Side-chain requirements of a minibinder against an Acetobacteraceae RNA polymerase sigma factor

The target is an RNA polymerase sigma factor from Acetobacteraceae, or possibly one domain of it: MPCLLDTNSFKNDLLKELPHLRGFARFLCKNTTLADDLVQETVVRALRAQDQFVENTSLKAWLFTIQRNIFYEQKRRSSREETVFQDYEKSQSEPTRNNNQNARDAITDLSSFLWELPDTLREAIILVGAQELSYEDAAAVCNVPIGTIKARVSRARAQLAELAKEHSII

The starting design is a minibinder of 76 residues: SLTEEELRRAALTAFLYLLIKGAKSEEGAERVFREYAPEVYEVIKARGRPVRDEFLIAFSGELDEIIREAARRQRQ

The predicted pose of the binder on its target:
């Protein structure tokens, strides 16, 4: 017997997490259109699977697990299809340099620093440093031991510190 | 008073500092933003949620709005 209040509560909690899902997606994806698509797919899948969410656990970590799984699922499919579609996409590139340059300039500056990091380091520092997941929750999201996440965060911070000095930001 | 570009750089510097150093508490994160980006901190604080949550939300898509508001407040 489903409780109507429980369904509305989950949707409200999910809505509160949307900005965080956008943030993680934008640091996973190079392109804001792909990031927005990733968020939309995450929301759809989370709503379908909401009865699998355990109420006394982190909704943010659960959502990030779903989002990360979708991202790598799409990345694996894209890699296989890329051997077939690369010639087509070169000849049919979509418009770049969109009219949203002012908003993208602010995010691009931080994103350019984070994109200098290897993928696994960038992922770890975003989950722990920016999204404030515990090491335990971040390790679960990434499906790696806690010691691995701790090492990745430490290395990401060291590399970011070097980049910040090199570019005279700090 | 600071330009919008200067305010944006201050906010990005504060956020980058938090990523590099880490903050173990809300108070630690507030201290960093008060030191490096006080004008932006004032706008974030007024929004009523924990400061760390508001900064994460801003860097996910609301930064330009927050910067414009910080610039407006400086002129008062």

The site is largely helical and hydrophobic, with charged residues alongside. From the binder's first helix, Leu12 rests on target Leu110, Leu16 on target Phe113 and Leu160, and Ile20 on target Leu160 and Ala161. Binder Leu19 lies against target Ile125, Gly129 and Ala130, and its backbone hydrogen-bonds to target Arg157. Binder Leu56, in the fourth helix, covers target Ala130 to Glu132, and that glutamate forms a salt bridge with binder Arg52.

All structures and effects described here are computed from models of the interface, and none is measured. Each candidate adds mutations to the incumbent, the best binder so far, and is compared with it.

Ile20Tyr+Arg52Met ranks far lower than the starting design. The model cannot place this candidate reliably, so its contacts are unknown. A bulky tyrosine may not fit where isoleucine meets target Leu160 and Ala161, and methionine cannot keep the salt bridge to target Glu132, but the two effects are not separated.

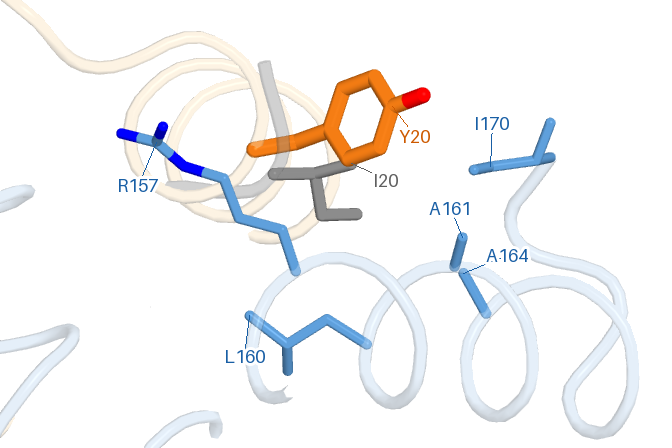
Ile20Tyr is shown near target Arg157, Leu160 and Ala161, with the old side chain gray, the new one orange and target residues blue. Dashes in these pictures mark polar contacts in a single prediction; the text follows the consensus of the predictions, so the two can differ.

With Gly22Asp+Asp64Glu, computed binding goes down sharply. Loop residue Gly22 only grazes target Arg157, as fifth-helix Asp64 does target Ala103, and the candidate has no dependable bound structure. Such slight contacts do not explain the loss, although the loop may need the backbone freedom of glycine.

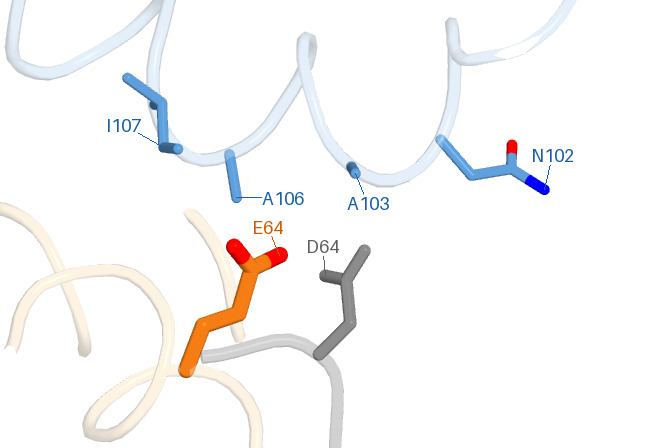
Asp64Glu is shown near target Asn102, Ala103 and Ile107, with the candidate laid onto the incumbent's pose.

Thr13Asn leaves predicted binding about the same. This first-helix threonine brushes target Ile169 and Ile170, and asparagine retains a light touch on the former. The position appears peripheral, and the starting design remains the incumbent.

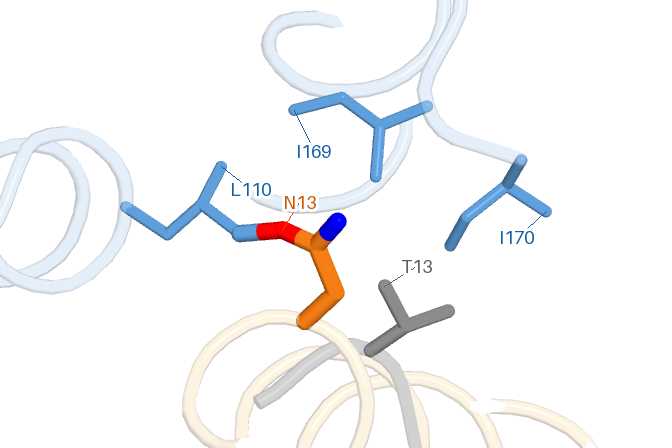
Thr13Asn is shown with target Leu110, Ile169 and Ile170.

Ala23Ile+Ser25Pro ranks higher and becomes the incumbent. Loop position 23 has no lasting target contact before or after. In the second helix, Ser25 has none either, whereas proline lies against target Ala130 and Glu132. Binder Leu19 also gains target Leu160, and the backbone of binder Glu26 hydrogen-bonds to target Glu132, although this leaves two negative charges close together. Proline offers a nonpolar ring and restricts the backbone, which may hold this segment against the target.

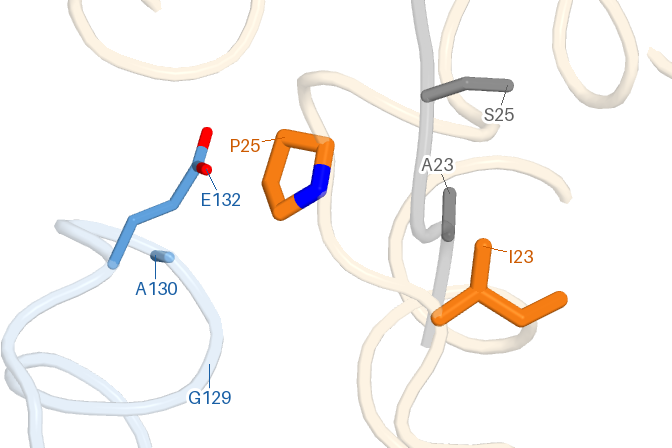
Ala23Ile+Ser25Pro is shown near target Gly129, Ala130 and Glu132, with the old binder laid onto the new pose.

The predicted effect of Arg52Gln is neutral, and it is not kept. In the incumbent this loop arginine now only skims target Glu132, and glutamine makes no persistent contact. With the original salt bridge already gone, there seems to be little to lose.

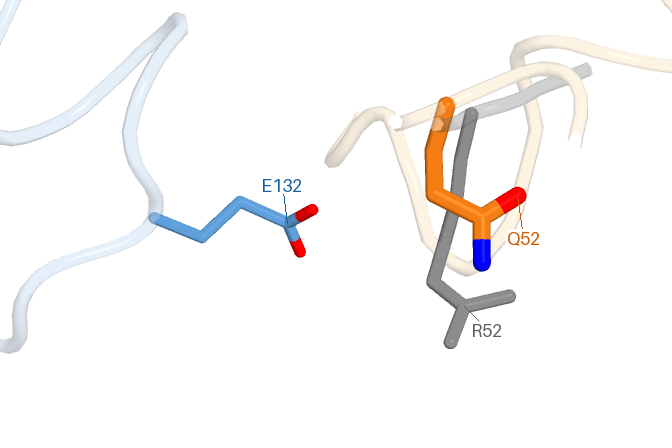
Arg52Gln is shown with target Glu132.

Arg9Ala+Leu19Val is much less likely to bind, by the model, which finds no convincing arrangement for it. In the incumbent, first-helix Arg9 lightly touches target Thr108 and His167 to Ile169, while Leu19 sits among target Ile125, Gly129, Ala130 and Leu160. Valine is shorter and less suited to a helix, so it may underfill this pocket, though losing the arginine could also contribute.

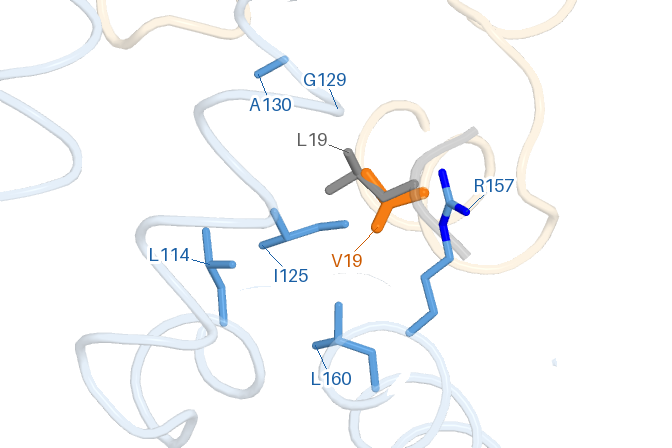
Leu19Val is shown among target Ile125, Gly129, Ala130 and Leu160.

Predicted binding is stronger with Phe15Gln, which is carried forward. Both side chains contact target Leu110 from the first helix. The gains lie elsewhere, as binder Arg8 reaches target Thr108 and binder Leu19 reaches target Leu110. The slimmer, more flexible glutamine may let the helix settle better than the aromatic ring does, even beside a hydrophobic residue.

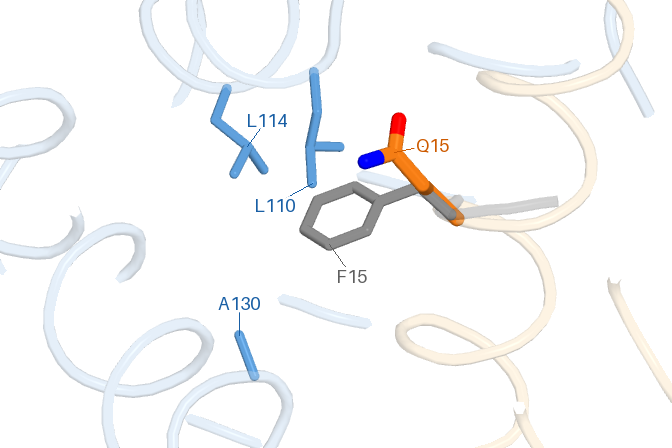
Phe15Gln is shown with target Leu110, Leu114 and Ala130.

Leu16His+Tyr17Phe has a large negative predicted effect. Binder Leu16 is surrounded by target Leu110, Phe113, Leu160 and Ile169, whereas Tyr17 merely grazes target Ile170. A polar imidazole in that nonpolar cluster is the likelier cause, but the mutations are paired and yield no trustworthy complex to inspect.

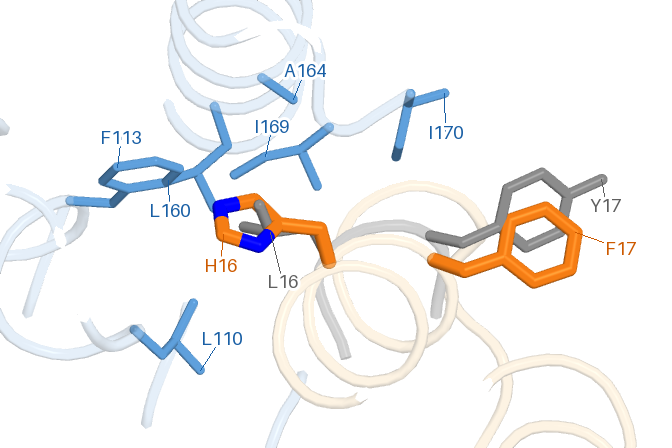
Leu16His+Tyr17Phe is shown with target Leu110, Phe113, Leu160, Ile169 and Ile170.

Glu5Gln+Lys24Asn ranks about level with the incumbent, which stays. First-helix position 5 gives up a faint contact with target Asp105, and loop position 24 keeps one with target Glu132. Binder Arg8 loses target Thr108 and binder Phe59 loses target Gly23, which suggests that neither contact is essential.

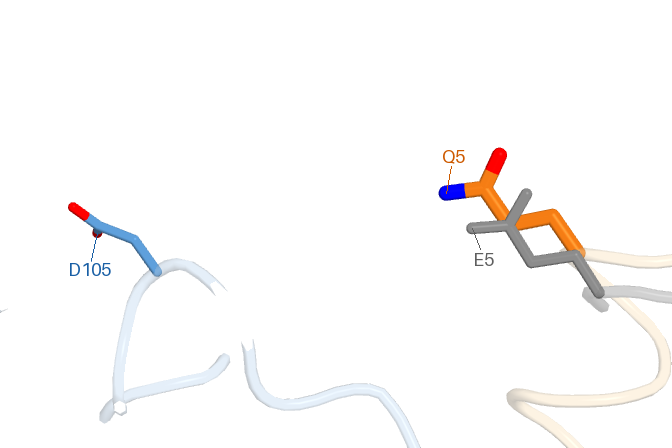
Glu5Gln is shown with target Asp105.

For Glu5Tyr+Leu19Trp, predicted binding is far weaker. Tyrosine trades the faint contact with target Asp105 for packing against target Asn102 and Thr108. Tryptophan keeps the backbone hydrogen bond to target Arg157, loses target Gly129 and adds target Leu114, Ile125 and Ile126. The added contacts do not account for the decline. The indole may crowd a pocket sized for leucine, a reading consistent with the valine candidate, although neither isolates position 19.

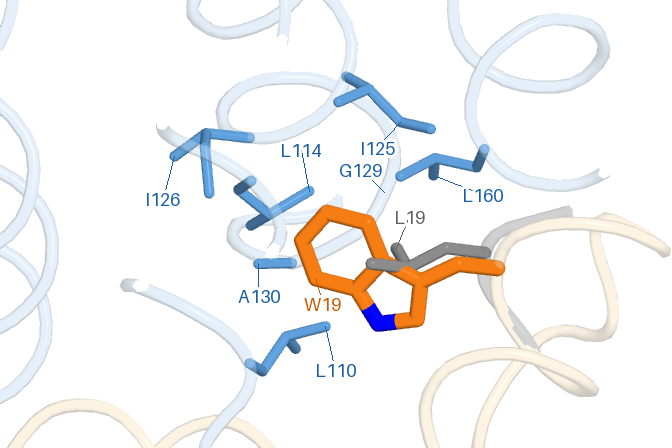
Leu19Trp is shown among target Leu110, Leu114, Ile125, Ile126 and Leu160.

Glu5Arg+Ile20Met ranks lower. Arginine forms no stable interaction with target Asp105, despite its opposite charge. Methionine keeps the isoleucine's contacts with target Leu160 and Ala161 and extends to target Ile170. Its flexible chain may cost more to order than compact isoleucine, but the contacts do not settle which mutation is responsible.

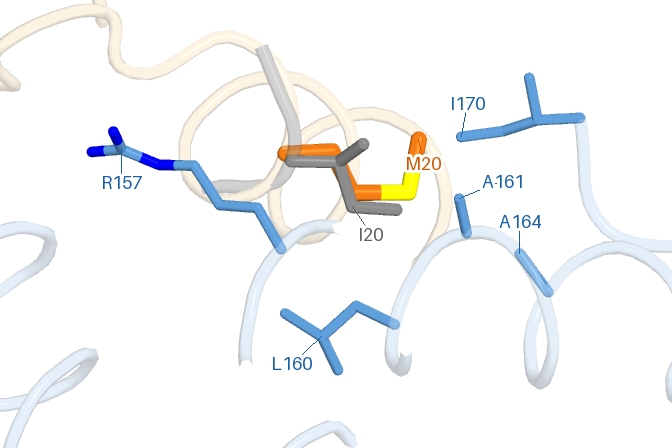
Ile20Met is shown with target Leu160, Ala161 and Ile170.

Computed binding goes down with Leu12Ser+Leu56Phe. Binder Leu12 spans target Thr108, Leu110, Phe113 and Ile169, while serine meets only target Asp109 and Leu110, hydrogen-bonding to the latter's backbone. Binder Arg8, Leu16 and Leu19 also lose some packing. At position 56, phenylalanine exchanges target Ala130 for target Pro19. The new hydrogen bond may not repay the lost nonpolar contact, though the larger ring could share the blame.

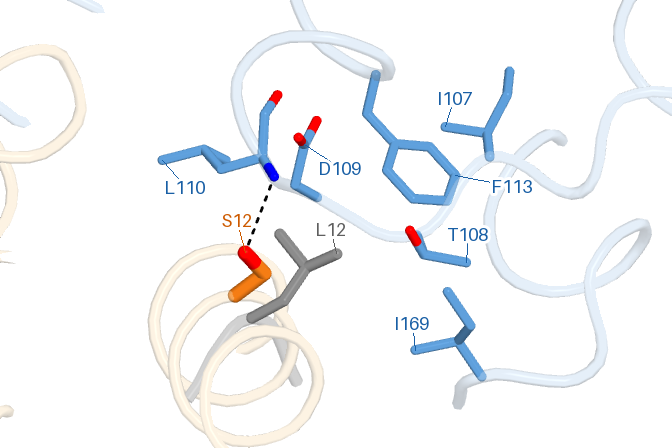
Leu12Ser is shown with target Asp109, Leu110, Phe113 and Ile169.

Leu12Val+Ile57Val makes little difference to computed binding and is not retained. Valine contacts target Asp109 and, unlike serine, preserves the leucine's contact with target Phe113. Fourth-helix position 57 skims target Pro19 either way. A smaller side chain thus seems acceptable at position 12, perhaps provided that it is hydrophobic.

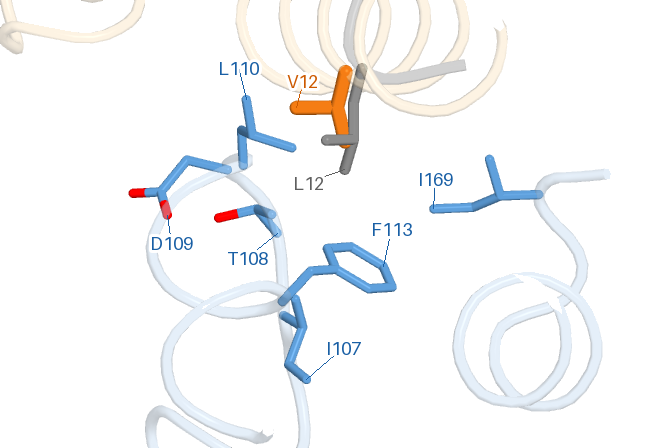
Leu12Val is shown with target Asp109, Leu110, Phe113 and Ile169.

Leu16Lys makes the design far less likely to bind, by the model. Lysine holds none of the leucine's contacts with target Leu110, Phe113, Leu160 and Ile169. The binder shifts, and its Phe55 and Phe59 leave target Ala130 and Gly23, respectively. This single mutation probably reflects the cost of burying a charge, and it supports the idea that histidine is too polar here.

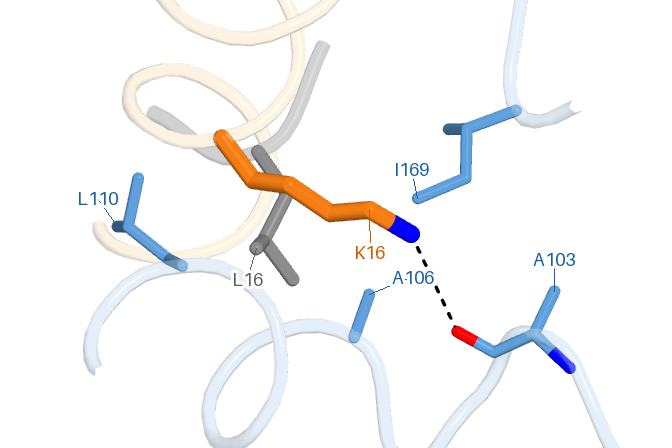
Leu16Lys is shown near target Ala106, Leu110 and Ile169, with the old binder laid onto the new pose.

Glu26Ser+Glu54Ile has a large positive predicted effect and becomes the incumbent. Serine keeps the backbone hydrogen bond to target Glu132, adds another hydrogen bond to it and removes the neighbouring negative charge. Fourth-helix position 54 has no lasting target contact in either form, although binder Phe55 gains target Leu110 and binder Leu56 trades target Ala130 for Pro19. Replacing repulsion with a hydroxyl donor is the most plausible explanation, but Glu54Ile may help indirectly.

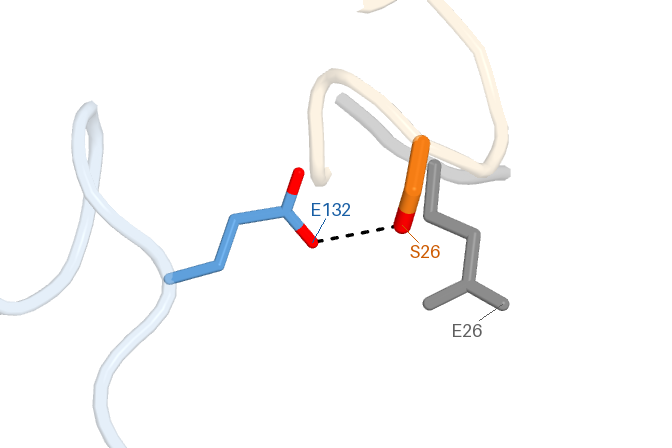
Glu26Ser is shown with target Glu132.

Pro25Ser weakens predicted binding. The restored serine loses the proline's contact with target Glu132, and binder Ser26 no longer hydrogen-bonds to that residue. A new bond from binder Lys24 to the backbone of target Val128 apparently does not compensate. Because Ile23 remains in the binder, this reversal isolates a benefit of proline, probably that of positioning its neighbour.

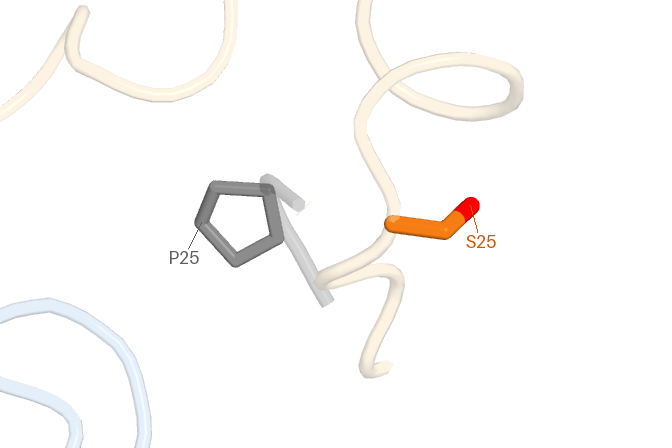
Pro25Ser is shown with the old binder laid onto the new pose and no target residue near enough to draw.

The best design overall carries Phe15Gln+Ala23Ile+Ser25Pro+Glu26Ser+Glu54Ile, has a confidently predicted interface and ranks far higher than the start: SLTEEELRRAALTAQLYLLIKGIKPSEGAERVFREYAPEVYEVIKARGRPVRDIFLIAFSGELDEIIREAARRQRQ

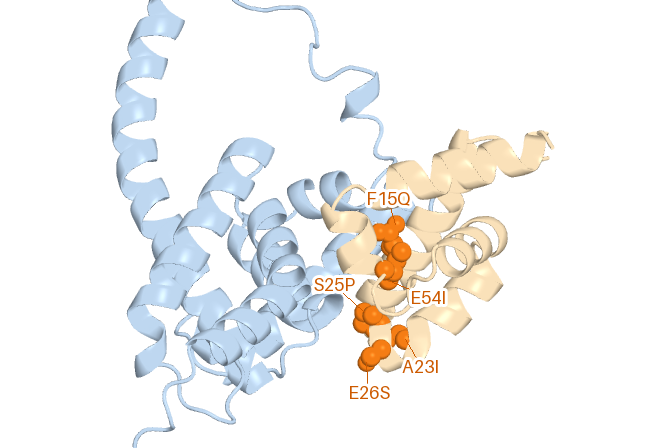
The whole final complex is shown with the target pale blue, the binder pale orange and the side chains that differ from the start as orange spheres.

Against this target, the predictions favor a binder whose first helix presents Leu12, Leu16, Leu19 and Ile20 to the hydrophobic surface around target Leu110, Phe113, Ile125 and Leu160. Binder position 16 most clearly needs a nonpolar side chain, position 12 tolerates valine, and position 15 does better with glutamine than phenylalanine. Binder Phe55, Leu56 and Phe59 extend the modelled interface over target Ala130, Pro19, His20 and Phe27, though their individual importance is untested. Beside target Glu132, the favored binder residues are a rigid proline at 25 and a small, neutral hydrogen-bond donor at 26.

The predictions disfavor lysine at binder position 16, loss of the proline and, probably, an acidic side chain facing target Glu132. On the weaker evidence of paired mutations, they also argue against polar residues at binder positions 12 and 16, resizing Leu19, and replacing Ile20 or Gly22. Fit and compatible charge appear to matter more than reaching additional target residues.